The target is an mRNA interferase from Lactobacillaceae, a type of bacterial toxin that cleaves RNA. The sequence used here may represent a single domain of the protein.

Target sequence: MQLHQGDIITVNFKDTEGHEQRGQRPALVVSDDHYNRFTRTVKVVAITSHGTDFPLHVVLPAGLQTFGQVLTEQERSIDPQAREVEFIERCPQEVLDKVLDLVTASY

The site spans a hydrophobic loop, a strand rich in charged residues and the helix at the C-terminus. The binder is a nanobody, numbered sequentially along its chain and not by an antibody scheme.

Starting nanobody: QVQLAESGGGLVQAGGSLRLSCAASGRTSSLKFMGWFRQAPGKERDFVAGILIRGGLTYYADSVKGRFTITRDNYKNTLYLQMDSLKPEDTAVYYCKGIYWDYELGRSADVWGQGTLVTVSS

This is the structural model for those sequences.
Amino acid sequence: MQLHQGDIITVNFKDTEGHEQRGQRPALVVSDDHYNRFTRTVKVVAITSHGTDFPLHVVLPAGLQTFGQVLTEQERSIDPQAREVEFIERCPQEVLDKVLDLVTASY
Amino acid sequence: QVQLAESGGGLVQAGGSLRLSCAASGRTSSLKFMGWFRQAPGKERDFVAGILIRGGLTYYADSVKGRFTITRDNYKNTLYLQMDSLKPEDTAVYYCKGIYWDYELGRSADVWGQGTLVTVSS
Repeated sequence: MQLHQGDIITVNFKDTEGHEQRGQRPALVVSDDHYNRFTRTVKVVAITSHGTDFPLHVVLPAGLQTFGQVLTEQERSIDPQAREVEFIERCPQEVLDKVLDLVTASY
Repeated sequence: QVQLAESGGGLVQAGGSLRLSCAASGRTSSLKFMGWFRQAPGKERDFVAGILIRGGLTYYADSVKGRFTITRDNYKNTLYLQMDSLKPEDTAVYYCKGIYWDYELGRSADVWGQGTLVTVSS
């Protein structure tokens, strides 16, 4: 599966805590297509339905299959070949632009 | 690793002022964001003010705009929160938060200070 910047995907996030923290969770691909092909990894930011009011969070608009907030401060590198990944939908460009502005402002 | 230590909390009368400090130590070059959150008893931890380390962009919760000022001393890696015109509803434990890139884990990570109590009497 070739992933592109702006893809909303599900990713199985495994961590060192118990199984309650595991499962397929939505995330937005923020790394560009050249980086993704060259490195064979993607950088994603998490999406949660339990977000709080915080200036680095971007609320997803109504009408998407995915609900919640994009957590631009919670960036992670993943290997999509080593994880269970499924494509959901394309992020609207206006939303992606806001997310990218916040992600890049951190660097 | 990044560590955060808050100071400056205390008891103050309404209309008064306090200045909170948050000293960052350790691998501070990986910091992306520093900010203040507060938690009143029985409530969730709410955002107060924050700053992006690169570029210096600042953000404030609506409830504190015009009364609180966030600044950072880049040389000392210390975050300040000047709190003026304090109200009883500002009473809370104030926490400093840092967001940094964890090179070992390849992800963003949070770090919190221990908190400092601010009590505003009416």

At the outset, the binder's F33, F37, F47 and Y59 gather around the target's loop at F54, P55 and L56. CDR3 runs along the target from E73 to S77, pairing backbone to backbone, while CDR1 and CDR2 reach the target's C-terminal A105, S106 and Y107. All structures and outcomes described here are computed predictions, and real binding may differ.

The first step is S108→T in CDR3. The serine hydrogen-bonds to the backbone of the target's E73 and E75, pairs its own backbone with that of E75, and rests against Q74. Predicted binding is essentially unchanged, so the starting nanobody remains the working design. Threonine keeps the hydroxyl and the same hydrogen bonds, which probably explains the tolerance. Its packing shifts to E73 and E75, and the binder's K32 picks up a salt bridge to E75, without a net benefit.

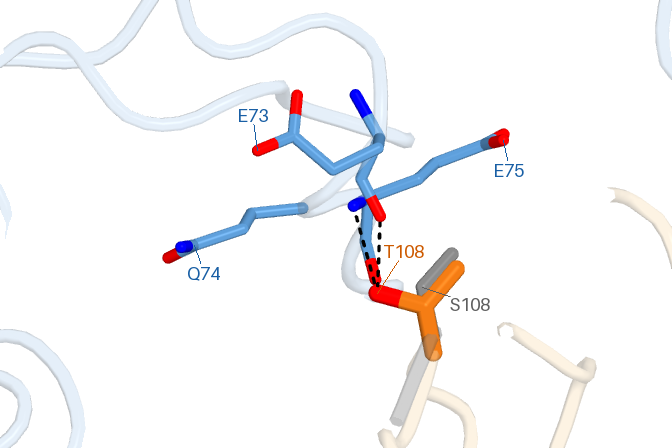
S108→T, with the old side chain in gray, the new one in orange and the target's E73, Q74 and E75 in blue. Dashes in these pictures mark polar contacts in a single prediction; only those that persist from model to model count as bonds in the text.

Next comes K32→R in CDR1, where the lysine lies against the target's S106. The modelled interface improves, and the mutation enters the working design. Arginine keeps the S106 contact, reaches Y107 and forms a salt bridge with E75, while the binder's L52 now also meets S106. The longer side chain and broad guanidinium group seem well suited to spanning the target's strand and C-terminus.

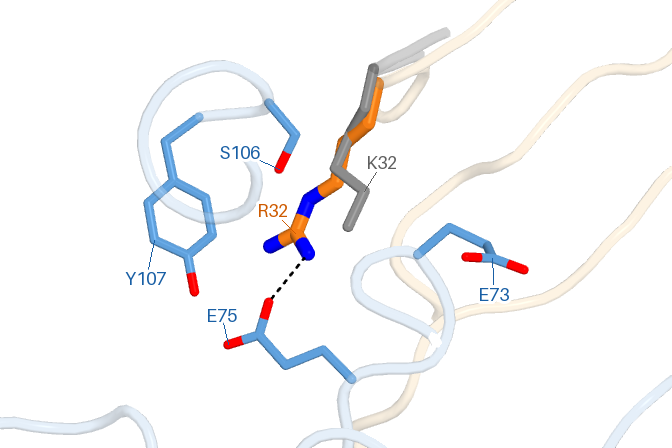
K32→R beside the target's E73, E75, S106 and Y107.

I99→H replaces a CDR3 isoleucine that leans on the target's E73. The variant is a far poorer predicted binder and is set aside. It cannot be placed reliably on the target, so there are no new contacts to read. A flat, polar ring may fit badly in the space occupied by a branched aliphatic side chain.

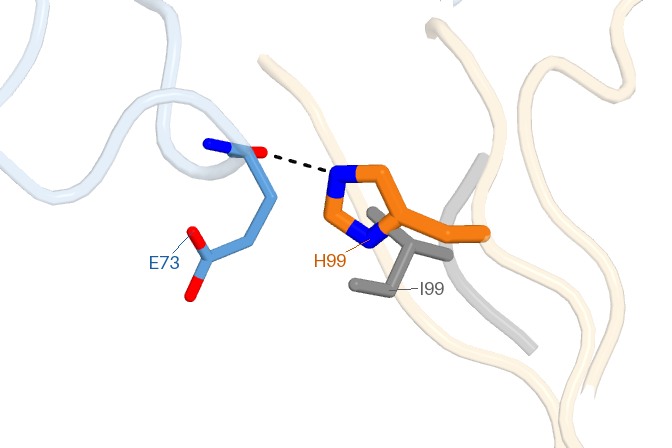
I99→H next to the target's E73.

In CDR2, G55→S adds a side chain to a glycine that only grazes the target's A105. This is expected to enhance affinity, and the working design takes it up. The serine hydrogen-bonds to the backbone of A105. Carbonyls at the end of a helix often lack partners within it, so a small hydrogen-bond donor is a plausible match.

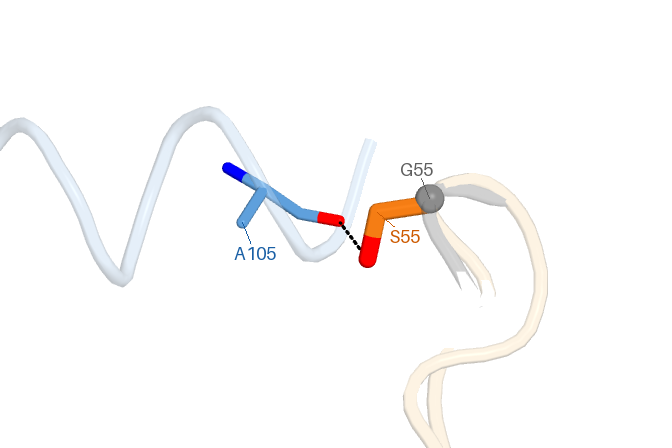
G55→S with the target's A105.

The neighbouring mutation R54→L changes an arginine that sits against the target's Y107. The modelled interface deteriorates, and arginine stays. Leucine still touches Y107, so the contacts alone do not explain the loss. A long, positively charged side chain may simply suit the end of the target chain better.

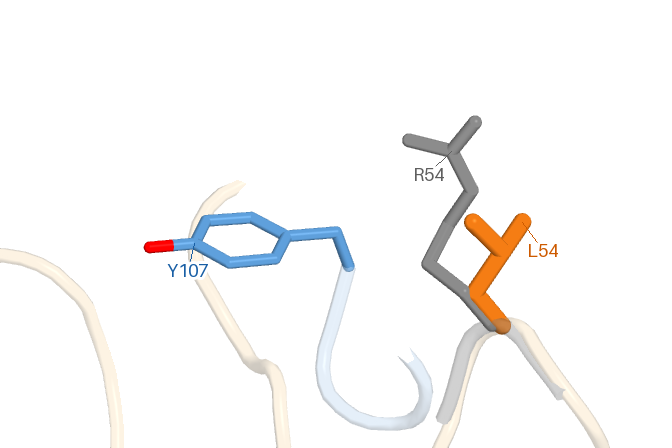
R54→L with the target's Y107.

The next step combines Y59→G, L105→Q and S108→I. The binder's Y59 covers the target's P55 and L56, L105 just brushes E17, and S108 makes its hydrogen bonds to E73 and E75. Together the mutations are expected to reduce affinity sharply, and none is kept. No dependable bound arrangement emerges. Losing the aromatic ring at 59 or the hydroxyl at 108 could each be costly, but the step cannot separate these from the change at 105.

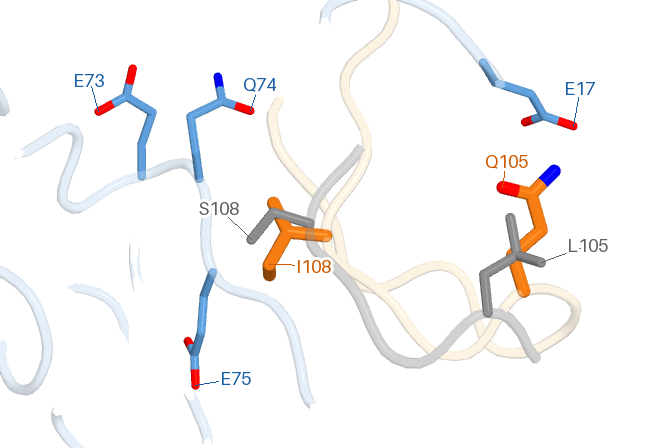
S108→I and L105→Q, laid onto the earlier design's pose, with the target's E17, E73, Q74 and E75.

R107→N alters a CDR3 arginine in mixed surroundings: it forms a salt bridge with the target's E17 but also lies against the like-charged R76. The result is a much poorer predicted binder, so R107 is retained. Asparagine still contacts R76, but the salt bridge is gone. Reaching the acidic loop around E17 apparently matters more than relieving any repulsion from R76.

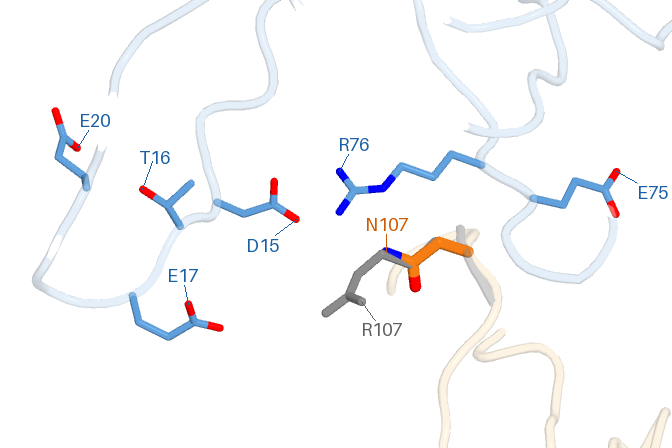
R107→N among the target's D15, T16, E17, E20, E75 and R76.

S108→W puts tryptophan in place of the serine that bonds to the target's backbone at E73 and E75. The modelled interface deteriorates severely, and the mutation is dropped. The nanobody's position on the target becomes uncertain. Since threonine is tolerated here, the likely problem is a bulky ring with no hydroxyl at a point where the two backbones come close.

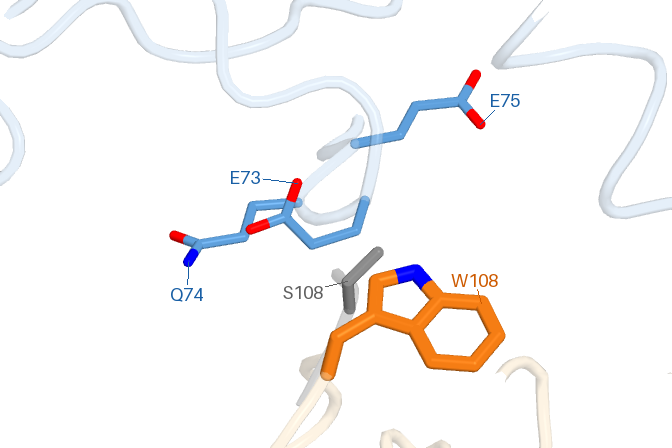
S108→W beside the target's E73, Q74 and E75.

F33→L, L52→D and W101→Y then change all three CDRs at once. F33 contacts the target's F54 and L56, L52 sits among L56, A105 and S106, and W101 lies over E75 and R76. This combination is a far poorer predicted binder and is not carried forward. It yields no trustworthy pose. Placing a carboxylate in a largely nonpolar spot is a plausible cause, though the two smaller replacements for aromatic residues could contribute as well.

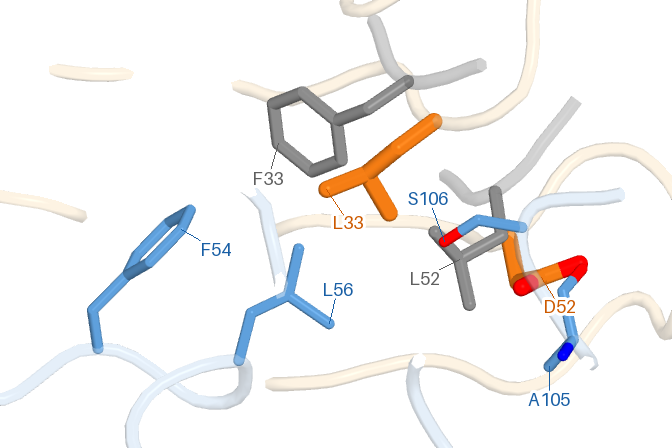
L52→D and F33→L with the target's F54, L56, A105 and S106.

D110→F exchanges a CDR3 aspartate that hydrogen-bonds to the target's H19. Expected affinity stays about level, and the working design keeps aspartate. Phenylalanine has a backbone hydrogen bond with H19 and settles against H19, E73 and Q74. The added packing may only offset the loss of the polar side chain, a reminder that more contact need not mean a better design.

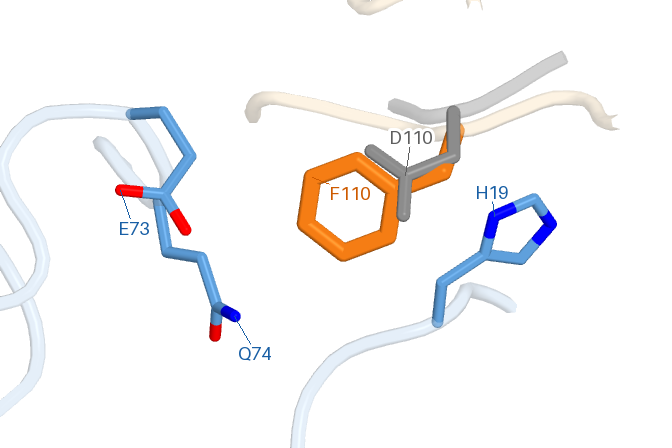
D110→F near the target's H19, E73 and Q74.

Back in CDR1, R32→I replaces the arginine that pairs with the target's E75 and touches S106 and Y107. The mutation is expected to reduce affinity greatly and is discarded. No well-defined complex is predicted. Isoleucine is shorter and uncharged, so it presumably cannot link the acidic strand to the C-terminus.

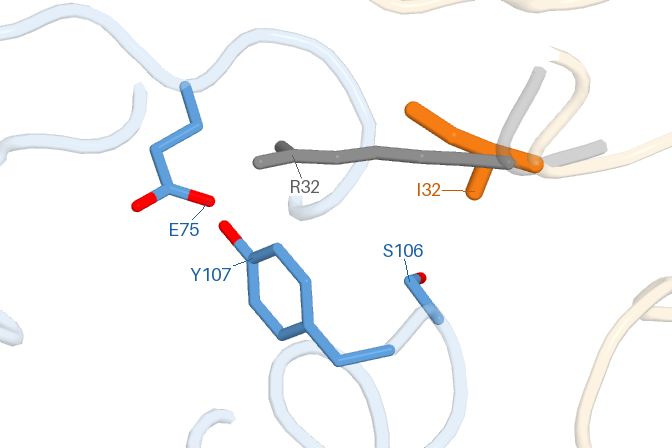
R32→I with the target's E75, S106 and Y107.

R32→K swaps the same arginine, with its contacts to the target's E75, S106 and Y107, for the original lysine, now with S55 present in the binder. The modelled interface deteriorates markedly, and arginine remains. Lysine touches only S106, losing both the salt bridge and Y107. It does reach E75 in the S108→T variant, but it seems to do so less dependably than arginine, which suggests that shape matters as well as charge.

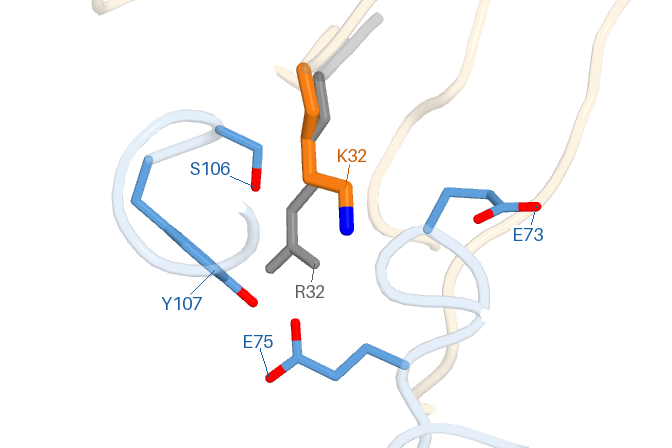
R32→K with the target's E73, E75, S106 and Y107.

Another step joins L52→F, I99→P and G106→T. L52 nestles against the target's L56, A105 and S106, I99 meets E73, and G106 pairs backbone to backbone with S77. The variant is a much poorer predicted binder, leaving the working design as it was. Its binding mode is unresolved. Phenylalanine could crowd the target's helix, and proline or threonine could distort CDR3, but no one mutation can be singled out.

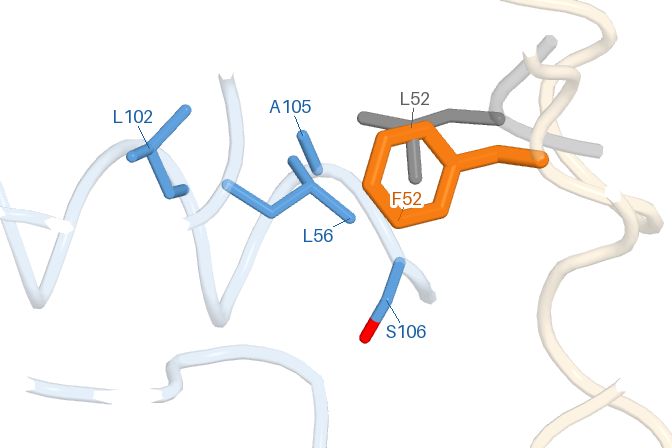
L52→F among the target's L56, L102, A105 and S106.

R32→S tries a small polar residue where arginine engages the target's E75, S106 and Y107. A large reduction in affinity is expected, and the mutation is rejected. As with isoleucine, the nanobody has no reliable placement. Serine lacks both charge and reach, consistent with this position favoring arginine over every alternative tried.

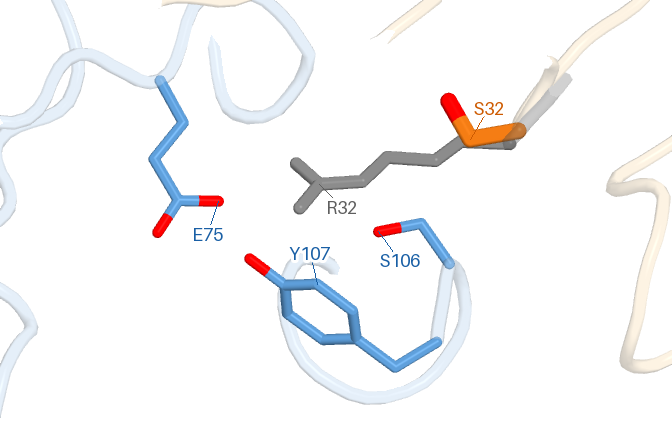
R32→S with the target's E75, S106 and Y107.

L57→R changes a CDR2 leucine that makes only glancing contact with the target's A105. The variant is a better predicted binder and becomes the working design. Arginine lies along A105 and forms a salt bridge with D101, one helical turn away. Its aliphatic stem probably supplies packing while its charged tip finds a partner that leucine cannot use.

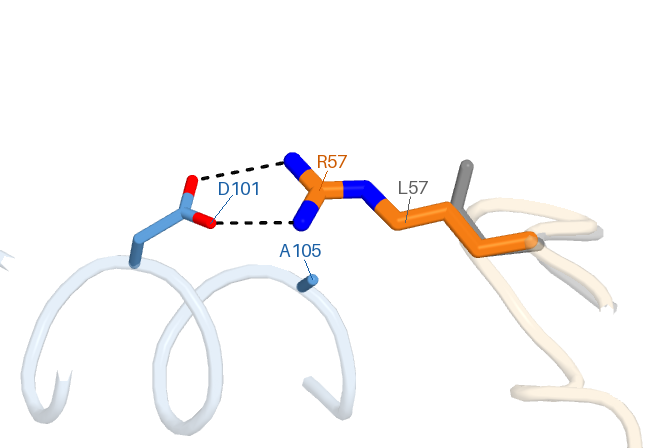
L57→R beside the target's D101 and A105.

R54→K, S108→T and A109→K arrive together. R54 rests on the target's Y107, S108 bonds to E73 and E75 and touches Q74, and A109 has no persistent contact with the target. The modelled interface improves, and all three are kept. K54 touches S106 as well as Y107, T108 preserves the hydrogen bonds and packs against E75, and K109 has no steady partner either. Elsewhere, the binder's R107 gains a salt bridge with D15, and D110 a hydrogen bond to Q74. S108→T alone makes little difference in the starting nanobody, so the gain may come from either lysine or from the combination.

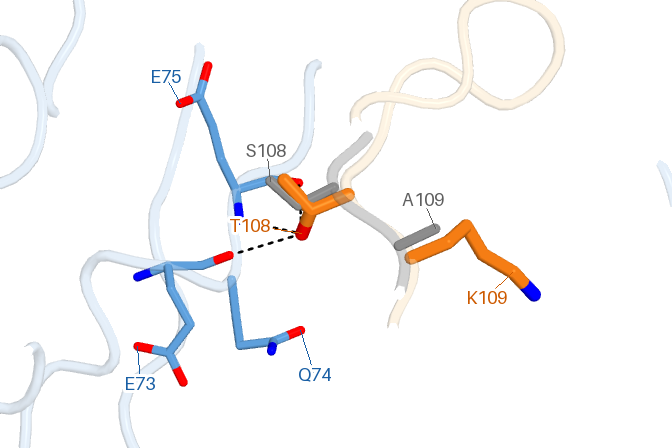
S108→T and A109→K with the target's E73, Q74 and E75.

The following step brings together F33→E, L52→M and T108→Q. The binder's F33 lies against the target's F54 and L56, L52 touches the target's L56, A105 and S106, and T108 bonds to the target's backbone at E73 and E75. The modelled interface deteriorates sharply, and the working design takes none of the three. The prediction does not settle on a bound arrangement, so the new contacts are unknown. A charge against the hydrophobic loop or a longer side chain where the backbones pair could be responsible, though neither can be separated from the methionine at 52.

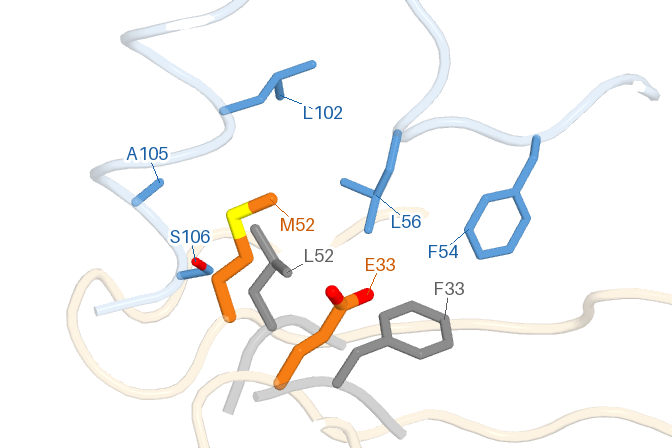
L52→M and F33→E with the target's F54, L56, L102, A105 and S106.

The working design that remains is the best overall and a far better predicted binder than the start, with a confidently modelled interface. It carries K32→R, R54→K, G55→S, L57→R, S108→T and A109→K.

Final nanobody: QVQLAESGGGLVQAGGSLRLSCAASGRTSSLRFMGWFRQAPGKERDFVAGILIKSGRTYYADSVKGRFTITRDNYKNTLYLQMDSLKPEDTAVYYCKGIYWDYELGRTKDVWGQGTLVTVSS

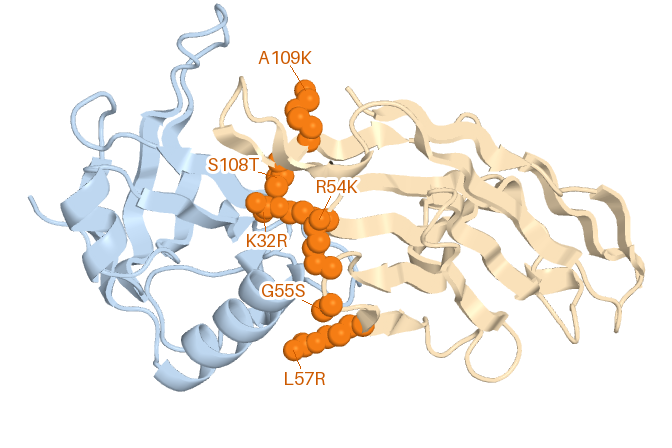
The whole final complex, with the target in pale blue, the binder in pale orange and the side chains that differ from the start as orange spheres.

For this target, the predictions favor a hydrophobic core bordered by long, positively charged side chains. The binder's F33, F37, F47 and Y59 enclose the target's F54 to L56 loop, L52 links that loop to the helix, and I99 and W101 lie along the target's E73 to S77. Support for these core residues comes mostly from their contacts and from combined mutations, since only I99 is changed alone. Around the core, arginine is favored at binder position 32 for the target's E75, at 57 for D101, and at 107 for the acidic loop, where it finally pairs with D15 and E20.

Where the target offers backbone, the predictions favor small binder residues: serine at 55 against A105, and serine or threonine at 108 against E73 and E75, with G106 continuing the pairing at S77. Position 54 appears to suit arginine or lysine better than leucine, while 110 accepts either aspartate or phenylalanine. The changes to avoid are shortening or neutralizing the arginines at 32 and 107, putting a bulky ring at 108 and placing histidine at 99. Every combination that alters the hydrophobic core also fares much worse in the predictions, which argues for preserving that core and adding polar contacts at its rim.